# Reading substitutions in a minibinder against a DUF6285 protein

The starting design is an 88-residue minibinder that lays its second and third helices across a largely helical target, a DUF6285 domain-containing protein from Pseudomonadota.

Target sequence: MQDRPAPDALLDIVEEFLRSRVLPETSGHTAFHLRVAINVLALVRREITLAPGLESDERDRLIALIGGDADTVALNAALCDAIADGRLDSEDKTLHAHLWQTTLEKMAVDQPRYAAFVEEISASPR

Starting binder sequence: MSLFSKKKISKKEREEIIKKFEKQIEKTKKEIEKNPDDKLLKVVLQQREKFLNPPLLFIKIFSGTKEEINFLKEFTKEQDKEFDKLLN

Structure prediction before any mutation:
């Protein structure tokens, strides 16, 4: 194969090397900042893996709620305006479901230990 | 589960949770300000702030069910502990 591994796979490889081979050889302030650095790499990996699909899904829900043809930043600004202006009821069930789903998705990017828990909730047990 | 998930939290409970999340966000902003030249730490603290904003916005817009609020509290609880360990 002539293509490079995907960027998230490369980050996973580097993270494992740093965690398993380098971190045990460090101490004190250096070990602290190495753990922080590994955390940042994992964050970038999760962002690359998850964010495109999550952003596309978020955009689709926003368009269904408030209409328009804009990027997610503009649509979220319009959503905030609609709520503030009373054009969209804060008790609207579709708005509730959208914000709940968005909340879970954004939190999942930051917390890998809860990814399975988030997936279980998203599978919609009734 | 569905038997308990439909009951909304009280206005007082909602206000208390909002204040808790706002305090943690403000604490994080202050730590960023204390460490302006530590770029790695700043990224982690900014991500903590990003992690706390979605549940805060959700709670501010809705009176959320007890189940939803308890889930958000549990989900953020571990990160609150990790944040405190990071700073101490």
């Amino acid at each position: 194969m002539q293509d490079r591994p995907a960027p998230d796979a490369l980050l996973d490889i580097v993270e494992e090397f740093l965690r398993s081979r380098v971190l045990p050889e460090t101490s004190g302030h250096t070990a602290f900042h190495l753990r922080v650095a590994i955390n940042v790499l994992a964050l970038v990996r999760r962002e690359i893996t998850l964010a495109p699909g999550l952003e596309s899904d978020e955009r689709d829900r926003l368009i269904a709620l408030i209409g328009g043809d804009a990027d997610t930043v503009a649509l979220n600004a319009a959503l905030c305006d609609a709520i503030a202006d009373g054009r969209l009821d804060s008790e609207d069930k579709t708005l509730h479901a959208h914000l709940w789903q968005t909340t879970l998705e954004k939190m999942a990017v930051d917390q890998p230990r809860y990814a399975a828990f988030v997936e279980e909730i998203s599978a919609s047990p009734r | 589960m569905s038997l308990f998930s439909k009951k909304k939290i009280s206005k007082k409970e909602r206000e208390e949770i909002i204040k808790k999340f706002e305090k943690q966000i403000e604490k994080t902003k202050k730590e960023i300000e204390k460490n302006p030249d530590d770029k790695l730490l700043k990224v982690v603290l900014q991500q903590r702030e990003k992690f706390l904003n979605p549940p805060l916005l959700f709670i501010k817009i809705f009176s959320g069910t007890k189940e939803e609020i308890n889930f958000l509290k549990e989900f953020t609880k571990e990160q609150d502990k990790e944040f405190d360990k990071l700073l101490n």

The binder's Leu40, Leu41, Val43 and Val44 cover the target's stretch from Phe32 to Val40. Binder Phe51, Pro55, Phe58, Phe71, Leu72 and Phe75 gather around the target helix bearing Leu99, Trp100 and Met107. Polar links include hydrogen bonds from binder Asp38 and Glu68 to the target's His33 and His96, respectively.

Every structure and binding effect here comes from computational prediction and is at best a plausible estimate, never a measurement. Each step makes substitutions in the parent sequence, the best binder so far, and is compared with it.

## Step 1: K8E and P54S

What follows from reversing a loop charge and exchanging a helix 2 proline for serine?

Result: The pair is predicted to stabilize the complex and joins the parent sequence. Lys8's salt bridge to the target's Glu91 disappears, and Ser54 only grazes the target's Thr103 and Lys106, where proline packed. The benefit may lie in helix 3, where Glu68, Phe71 and Glu74 gain packing on the target's His96, Val118 and Phe117, respectively. Neither substitution can be credited alone.

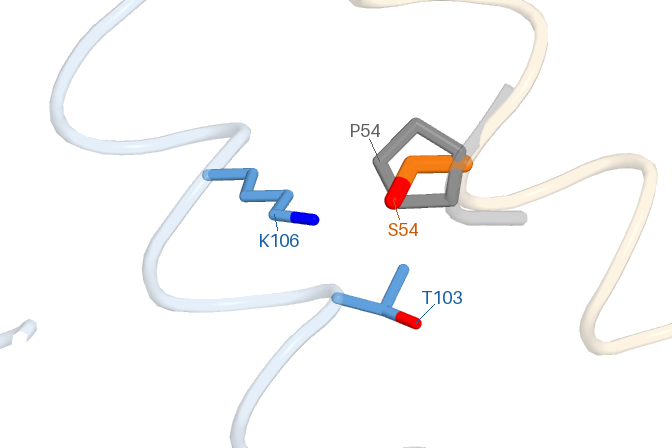
P54S beside the target's Thr103 and Lys106, with the old side chain gray, the new one orange and target residues blue. In every panel, a dashed line is a polar contact in that particular model; the text goes by what most predictions agree on, which may be fewer bonds.

## Step 2: L72Q and E82Q

How does helix 3 take two glutamines?

Result: The variant is far inferior by the score and cannot be placed reliably on the target. Leu72 packs against the target's Trp100 and Met107 in the parent, whereas Glu82 merely brushes its Gln111. A polar amide between those greasy side chains is the likelier problem.

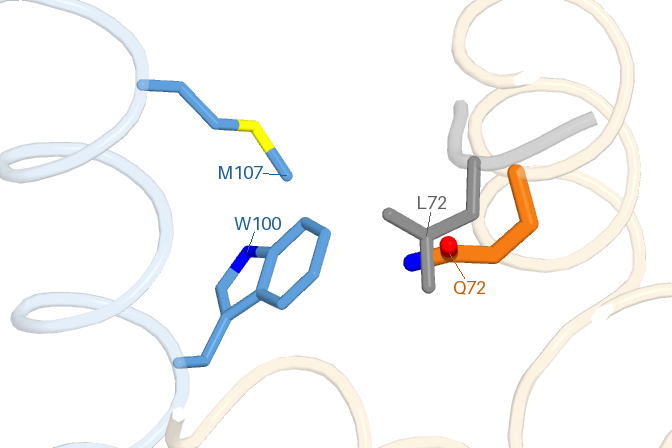
L72Q near the target's Trp100 and Met107, with the variant laid onto the earlier design's pose.

## Step 3: L41W, F62N and E68V

What happens with tryptophan in helix 2, asparagine in the following loop and valine in helix 3?

Result: Together they are predicted to destabilize the complex. Trp41 keeps leucine's partners, the target's Phe32 and Val36. Asn62 gives up phenylalanine's packing on the target's Ser90, Leu95, His96 and Leu99, and Val68 retains the target's Trp100 but cannot hydrogen-bond to His96. Either loss could matter.

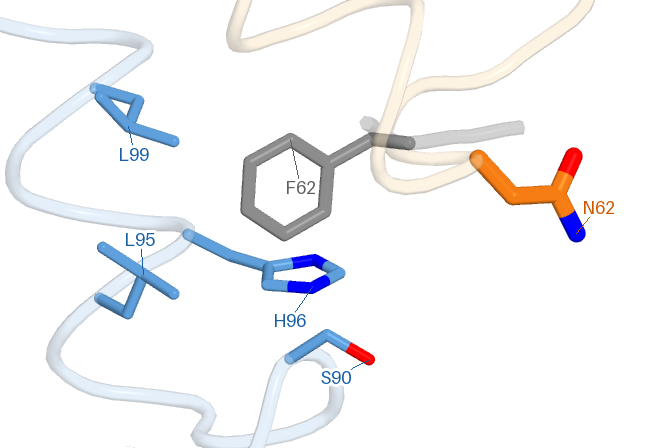
F62N beside the target's Ser90, Leu95, His96 and Leu99.

## Step 4: E68L and E78I

What if two helix 3 glutamates become branched hydrocarbons?

Result: A large destabilization is predicted, with no trustworthy binding arrangement. In the parent, Glu68 packs on the target's His96 and Trp100, and Glu78 on its Phe117. Leucine and isoleucine could in principle pack too, but leucine cannot supply Glu68's hydrogen bond to His96, which may contribute.

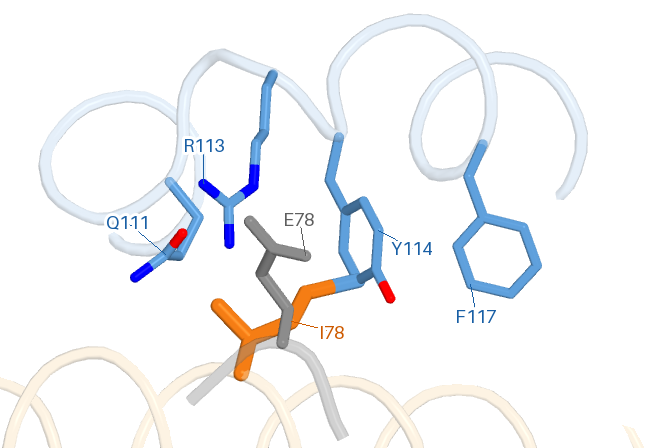
E78I among the target's Gln111, Arg113, Tyr114 and Phe117.

## Step 5: E78A and E82Q

How does the binder fare with two neutral replacements farther along helix 3?

Result: By the score, it is inferior. Gln82 gains a hydrogen bond to the target's Gln111, but Ala78 no longer reaches the target's Phe117, and binder Glu74 and Phe75 also leave that ring. The new bond apparently fails to repay the lost packing.

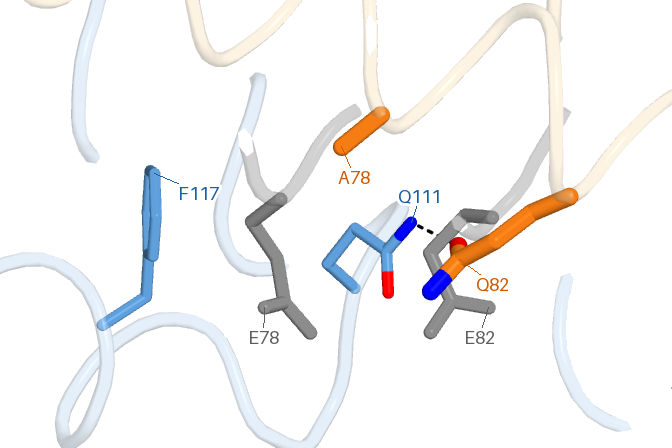
E78A and E82Q with the target's Gln111 and Phe117.

## Step 6: E68N and E74W

What comes of a shorter polar residue and a bulky aromatic one in helix 3?

Result: The substitutions are predicted to destabilize the complex. Asn68 touches the target's Trp100 but loses His96, so polarity alone seems insufficient without glutamate's reach or charge. Trp74 keeps the target's Phe117 and adds Arg113, yet binder Phe75 and Glu78 lose Phe117, perhaps displaced by the indole.

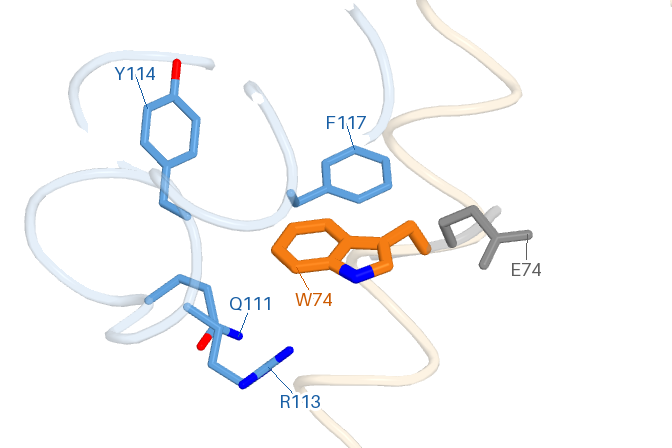
E74W near the target's Gln111, Arg113, Tyr114 and Phe117.

## Step 7: L40F, I61T and E68R

How do two helix 2 substitutions combine with a charge reversal in helix 3?

Result: This variant proves far inferior by the score, and its placement is uncertain. The parent's Leu40 fits against the target's Val36, Ala37 and Val40, while Ile61 hardly meets its Ser90. Arginine removes the acceptor that Glu68 offers the target's His96, a plausible cost that cannot be separated from the others.

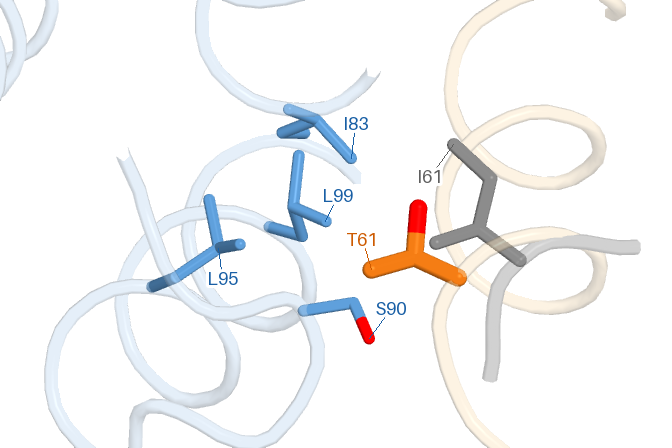
I61T near the target's Ile83, Ser90, Leu95 and Leu99.

## Step 8: S54Y, P55L and E68F

What do three larger side chains do across helices 2 and 3?

Result: They are predicted to destabilize the complex greatly, leaving no dependable model of it. In the parent, Ser54 skims the target's Thr103 and Lys106, and Pro55 nestles against its Thr103 and Met107. Enlarging both may crowd that helix, while Phe68 cannot bond to the target's His96 as glutamate does.

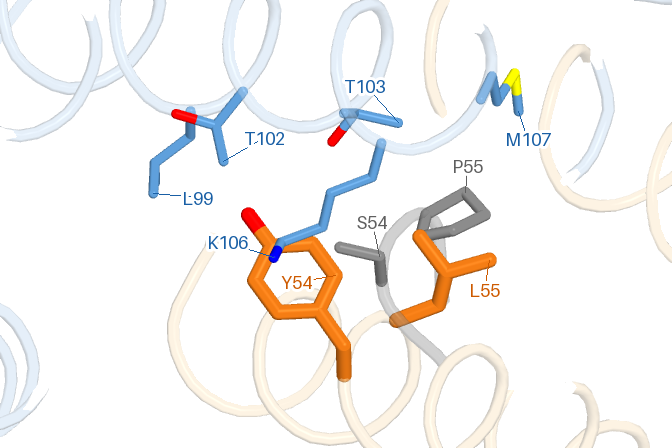
S54Y and P55L facing the target's Leu99, Thr102, Thr103, Lys106 and Met107.

## Step 9: N53K and E68F

What if Phe68 comes with a lysine in helix 2?

Result: The score marks this pair as far inferior, with no convincing fit. Asn53 has no lasting target contact, so its interface role cannot explain the drop. Removing Glu68's bond to the target's His96 is the more visible cost, though lysine may act indirectly.

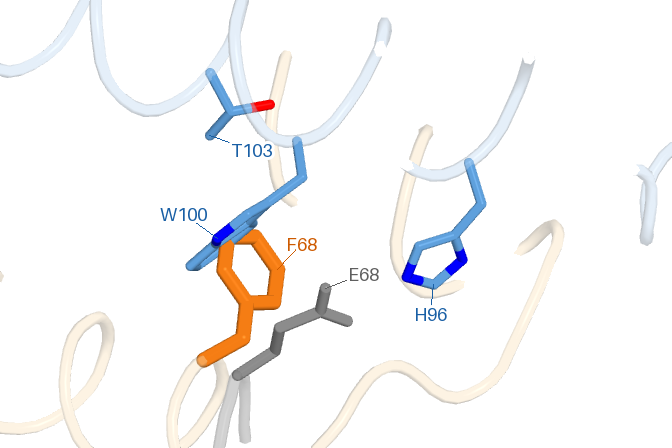
E68F near the target's His96, Trp100 and Thr103, with the variant laid onto the earlier design's pose.

## Step 10: P55L and E68F

How do Leu55 and Phe68 fare with Ser54 left in place?

Result: The variant is inferior by the score. Leu55 keeps the target's Thr103 but loses Met107. Phe68 keeps the target's Trp100 but loses His96, as does binder Phe58. Step 8 differs only by Tyr54 and falls further, suggesting that tyrosine adds its own penalty in this combination.

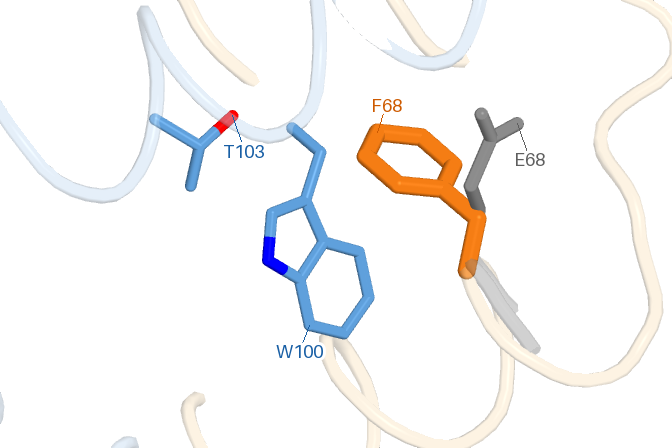
E68F beside the target's Trp100 and Thr103, with the old binder laid onto the new pose.

## Step 11: T65I, L72V and K85D

What follows from isoleucine in the loop before helix 3, plus valine and aspartate within that helix?

Result: Strong destabilization is predicted, and the binder's position becomes unreliable. Thr65 has no stable target partner, and Lys85 only brushes the target's Arg35. Leu72 is the substantial contact, and valine, shorter and less suited to helices, may fail to span the target's Trp100 and Met107.

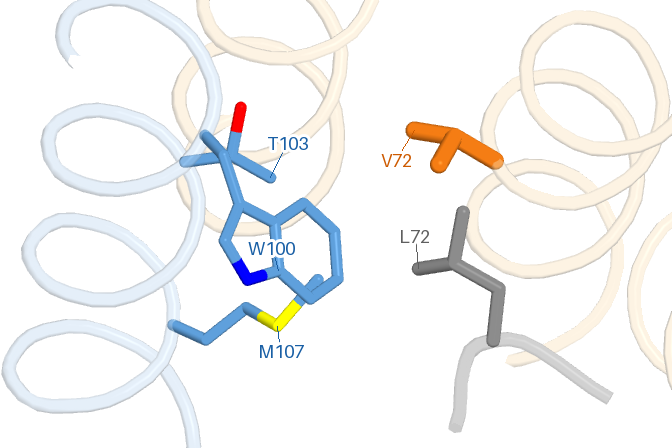
L72V near the target's Trp100, Thr103 and Met107, with the variant laid onto the earlier design's pose.

## Step 12: L40F, L72F and E74K

What happens when a leucine in each interface helix becomes phenylalanine and a helix 3 charge flips?

Result: The trio is predicted to destabilize the complex. Phe40 keeps the target's Val36 and Ala37 but loses Val40. Phe72 stays on the target's Trp100 while trading Met107 for Thr103, and Lys74 leaves the target's Phe117. Flat rings may fit these sites less well than leucine does.

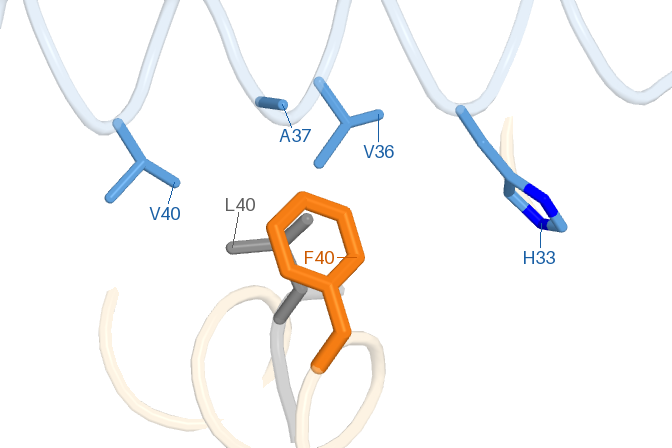
L40F beside the target's His33, Val36, Ala37 and Val40.

## Step 13: I61H, F62W and D80N

How do histidine and tryptophan at the end of helix 2 combine with asparagine in helix 3?

Result: The variant is far superior by the score and becomes the parent sequence. Trp62 keeps the target's Leu99 and reaches Ile83, giving up Ser90, Leu95 and His96. Neither His61 nor Asn80 holds a target contact. Elsewhere, binder Gln47 gains a hydrogen bond to the target's Asn39, Lys50 packs on its Asp110, and Phe58 exchanges its His96 for Thr103, while Phe71 loses some packing.

The larger indole may anchor on hydrophobic surface and reseat helix 2, but the three substitutions share the credit.

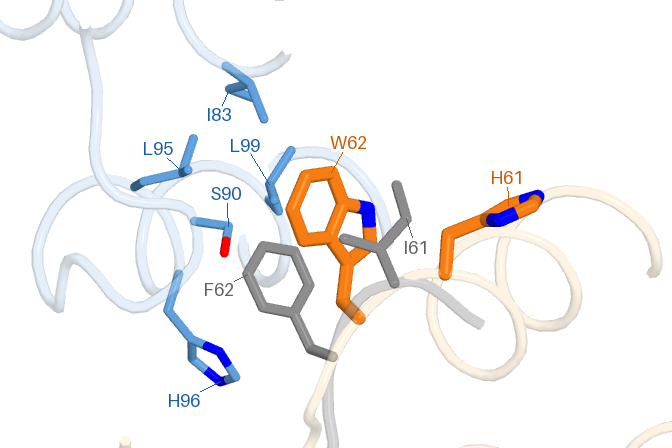
F62W and I61H near the target's Ile83, Ser90, Leu95, His96 and Leu99.

## Step 14: Q79L and L86F

What if the later turns of helix 3 receive leucine and phenylalanine?

Result: The complex is predicted to be much less stable, with no reliable arrangement. The parent's Gln79 lies against the target's Gln111, Pro112 and Tyr114. Leu86 packs on the target's Arg35 and Asn39, and a backbone hydrogen bond links it to Arg35. These partly polar surroundings may suit neither a greasier residue at 79 nor a bulkier one at 86.

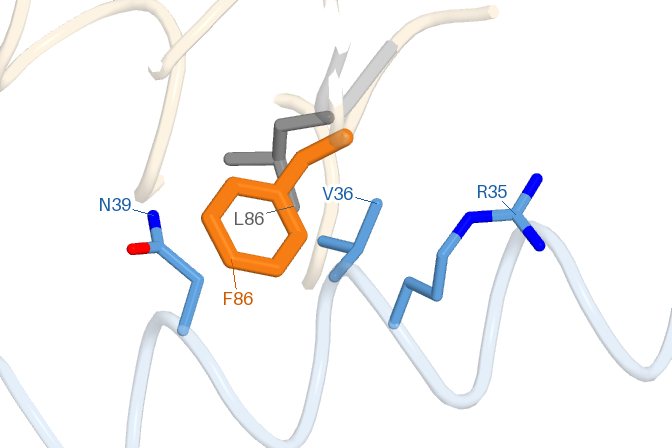
L86F beside the target's Arg35, Val36 and Asn39.

## Step 15: M1Y and F83Y

What do tyrosines at the N terminus and in helix 3 bring?

Result: By the score, the pair is far inferior. Position 1 stays free of steady contacts. Tyr83 trades phenylalanine's packing on the target's Pro112 for a hydrogen bond to its Asp110. Binder Gln47 gains a different bond to Asp110 but loses those to that residue's backbone and the target's Asn39, and Lys50 loses its packing on Asp110. The added hydroxyl may disturb a favorable polar network.

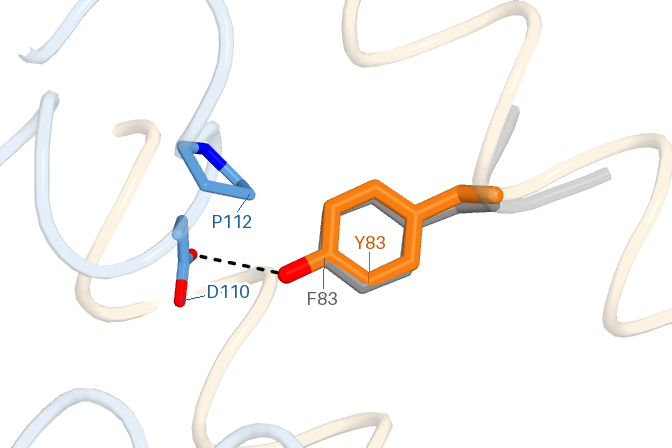
F83Y with the target's Asp110 and Pro112.

## Step 16: Q47R, E82Q and F83V

How does arginine in helix 2 combine with glutamine and valine in helix 3?

Result: The set is predicted to destabilize the complex severely, and no credible placement emerges. The parent's Gln47 packs on the target's Leu43 and hydrogen-bonds to its Asn39 and Asp110 backbone, geometry that the longer, charged arginine may not reproduce. Glu82 and Phe83 both rest on the target's Pro112, so that packing is also at risk.

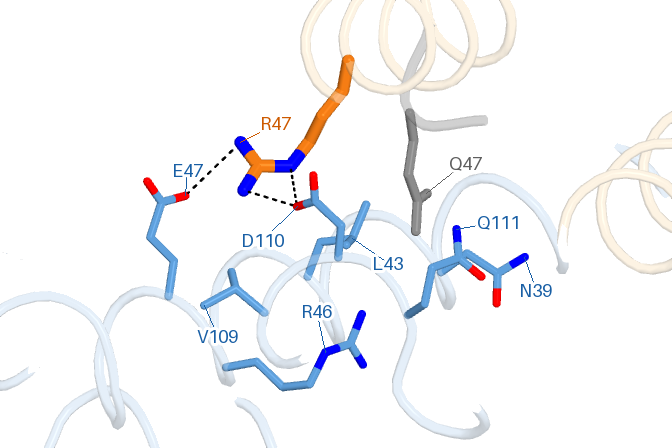
Q47R among the target's Asn39, Leu43, Arg46, Glu47, Val109, Asp110 and Gln111.

## The resulting design

The best design comes from step 13 and carries K8E, P54S, I61H, F62W and D80N. It is far superior to the start by the score, and its interface is predicted with confidence.

Final binder sequence: MSLFSKKEISKKEREEIIKKFEKQIEKTKKEIEKNPDDKLLKVVLQQREKFLNSPLLFIKHWSGTKEEINFLKEFTKEQNKEFDKLLN

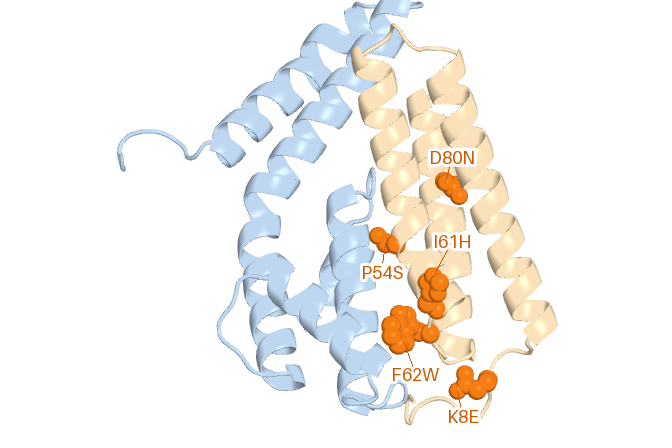
The whole final complex, with the target pale blue, the binder pale orange and side chains that differ from the start as orange spheres.

## What this target wants

The predictions favor a hydrophobic center of binder Phe51, Pro55, Phe58, Phe71, Leu72 and Phe75 over the target's Leu99, Trp100, Leu104 and Met107. On one flank, they favor a large aromatic at binder position 62, with tryptophan reaching the target's Ile83 and Leu99. On another, aliphatic residues at 40, 41, 43 and 44 cover the target's Phe32 to Val40.

The favored polar contacts are binder Glu68 with the target's His96, Asp38 with its His33, Gln47 with its Asn39 and Asp110 backbone, and a Lys50 salt bridge to its Asp110. Binder Gln79, Glu82 and Phe83 surround the target's Pro112, with Leu86 against its Arg35.

Since substitutions always come in groups, the cautions are inferences. Every variant replacing Glu68 or Leu72 is inferior by the score, so the predictions favor keeping both. They also discourage a small polar residue at 62, extra bulk at 40, 54 and 55, and gaining a hydrogen bond at the expense of established packing.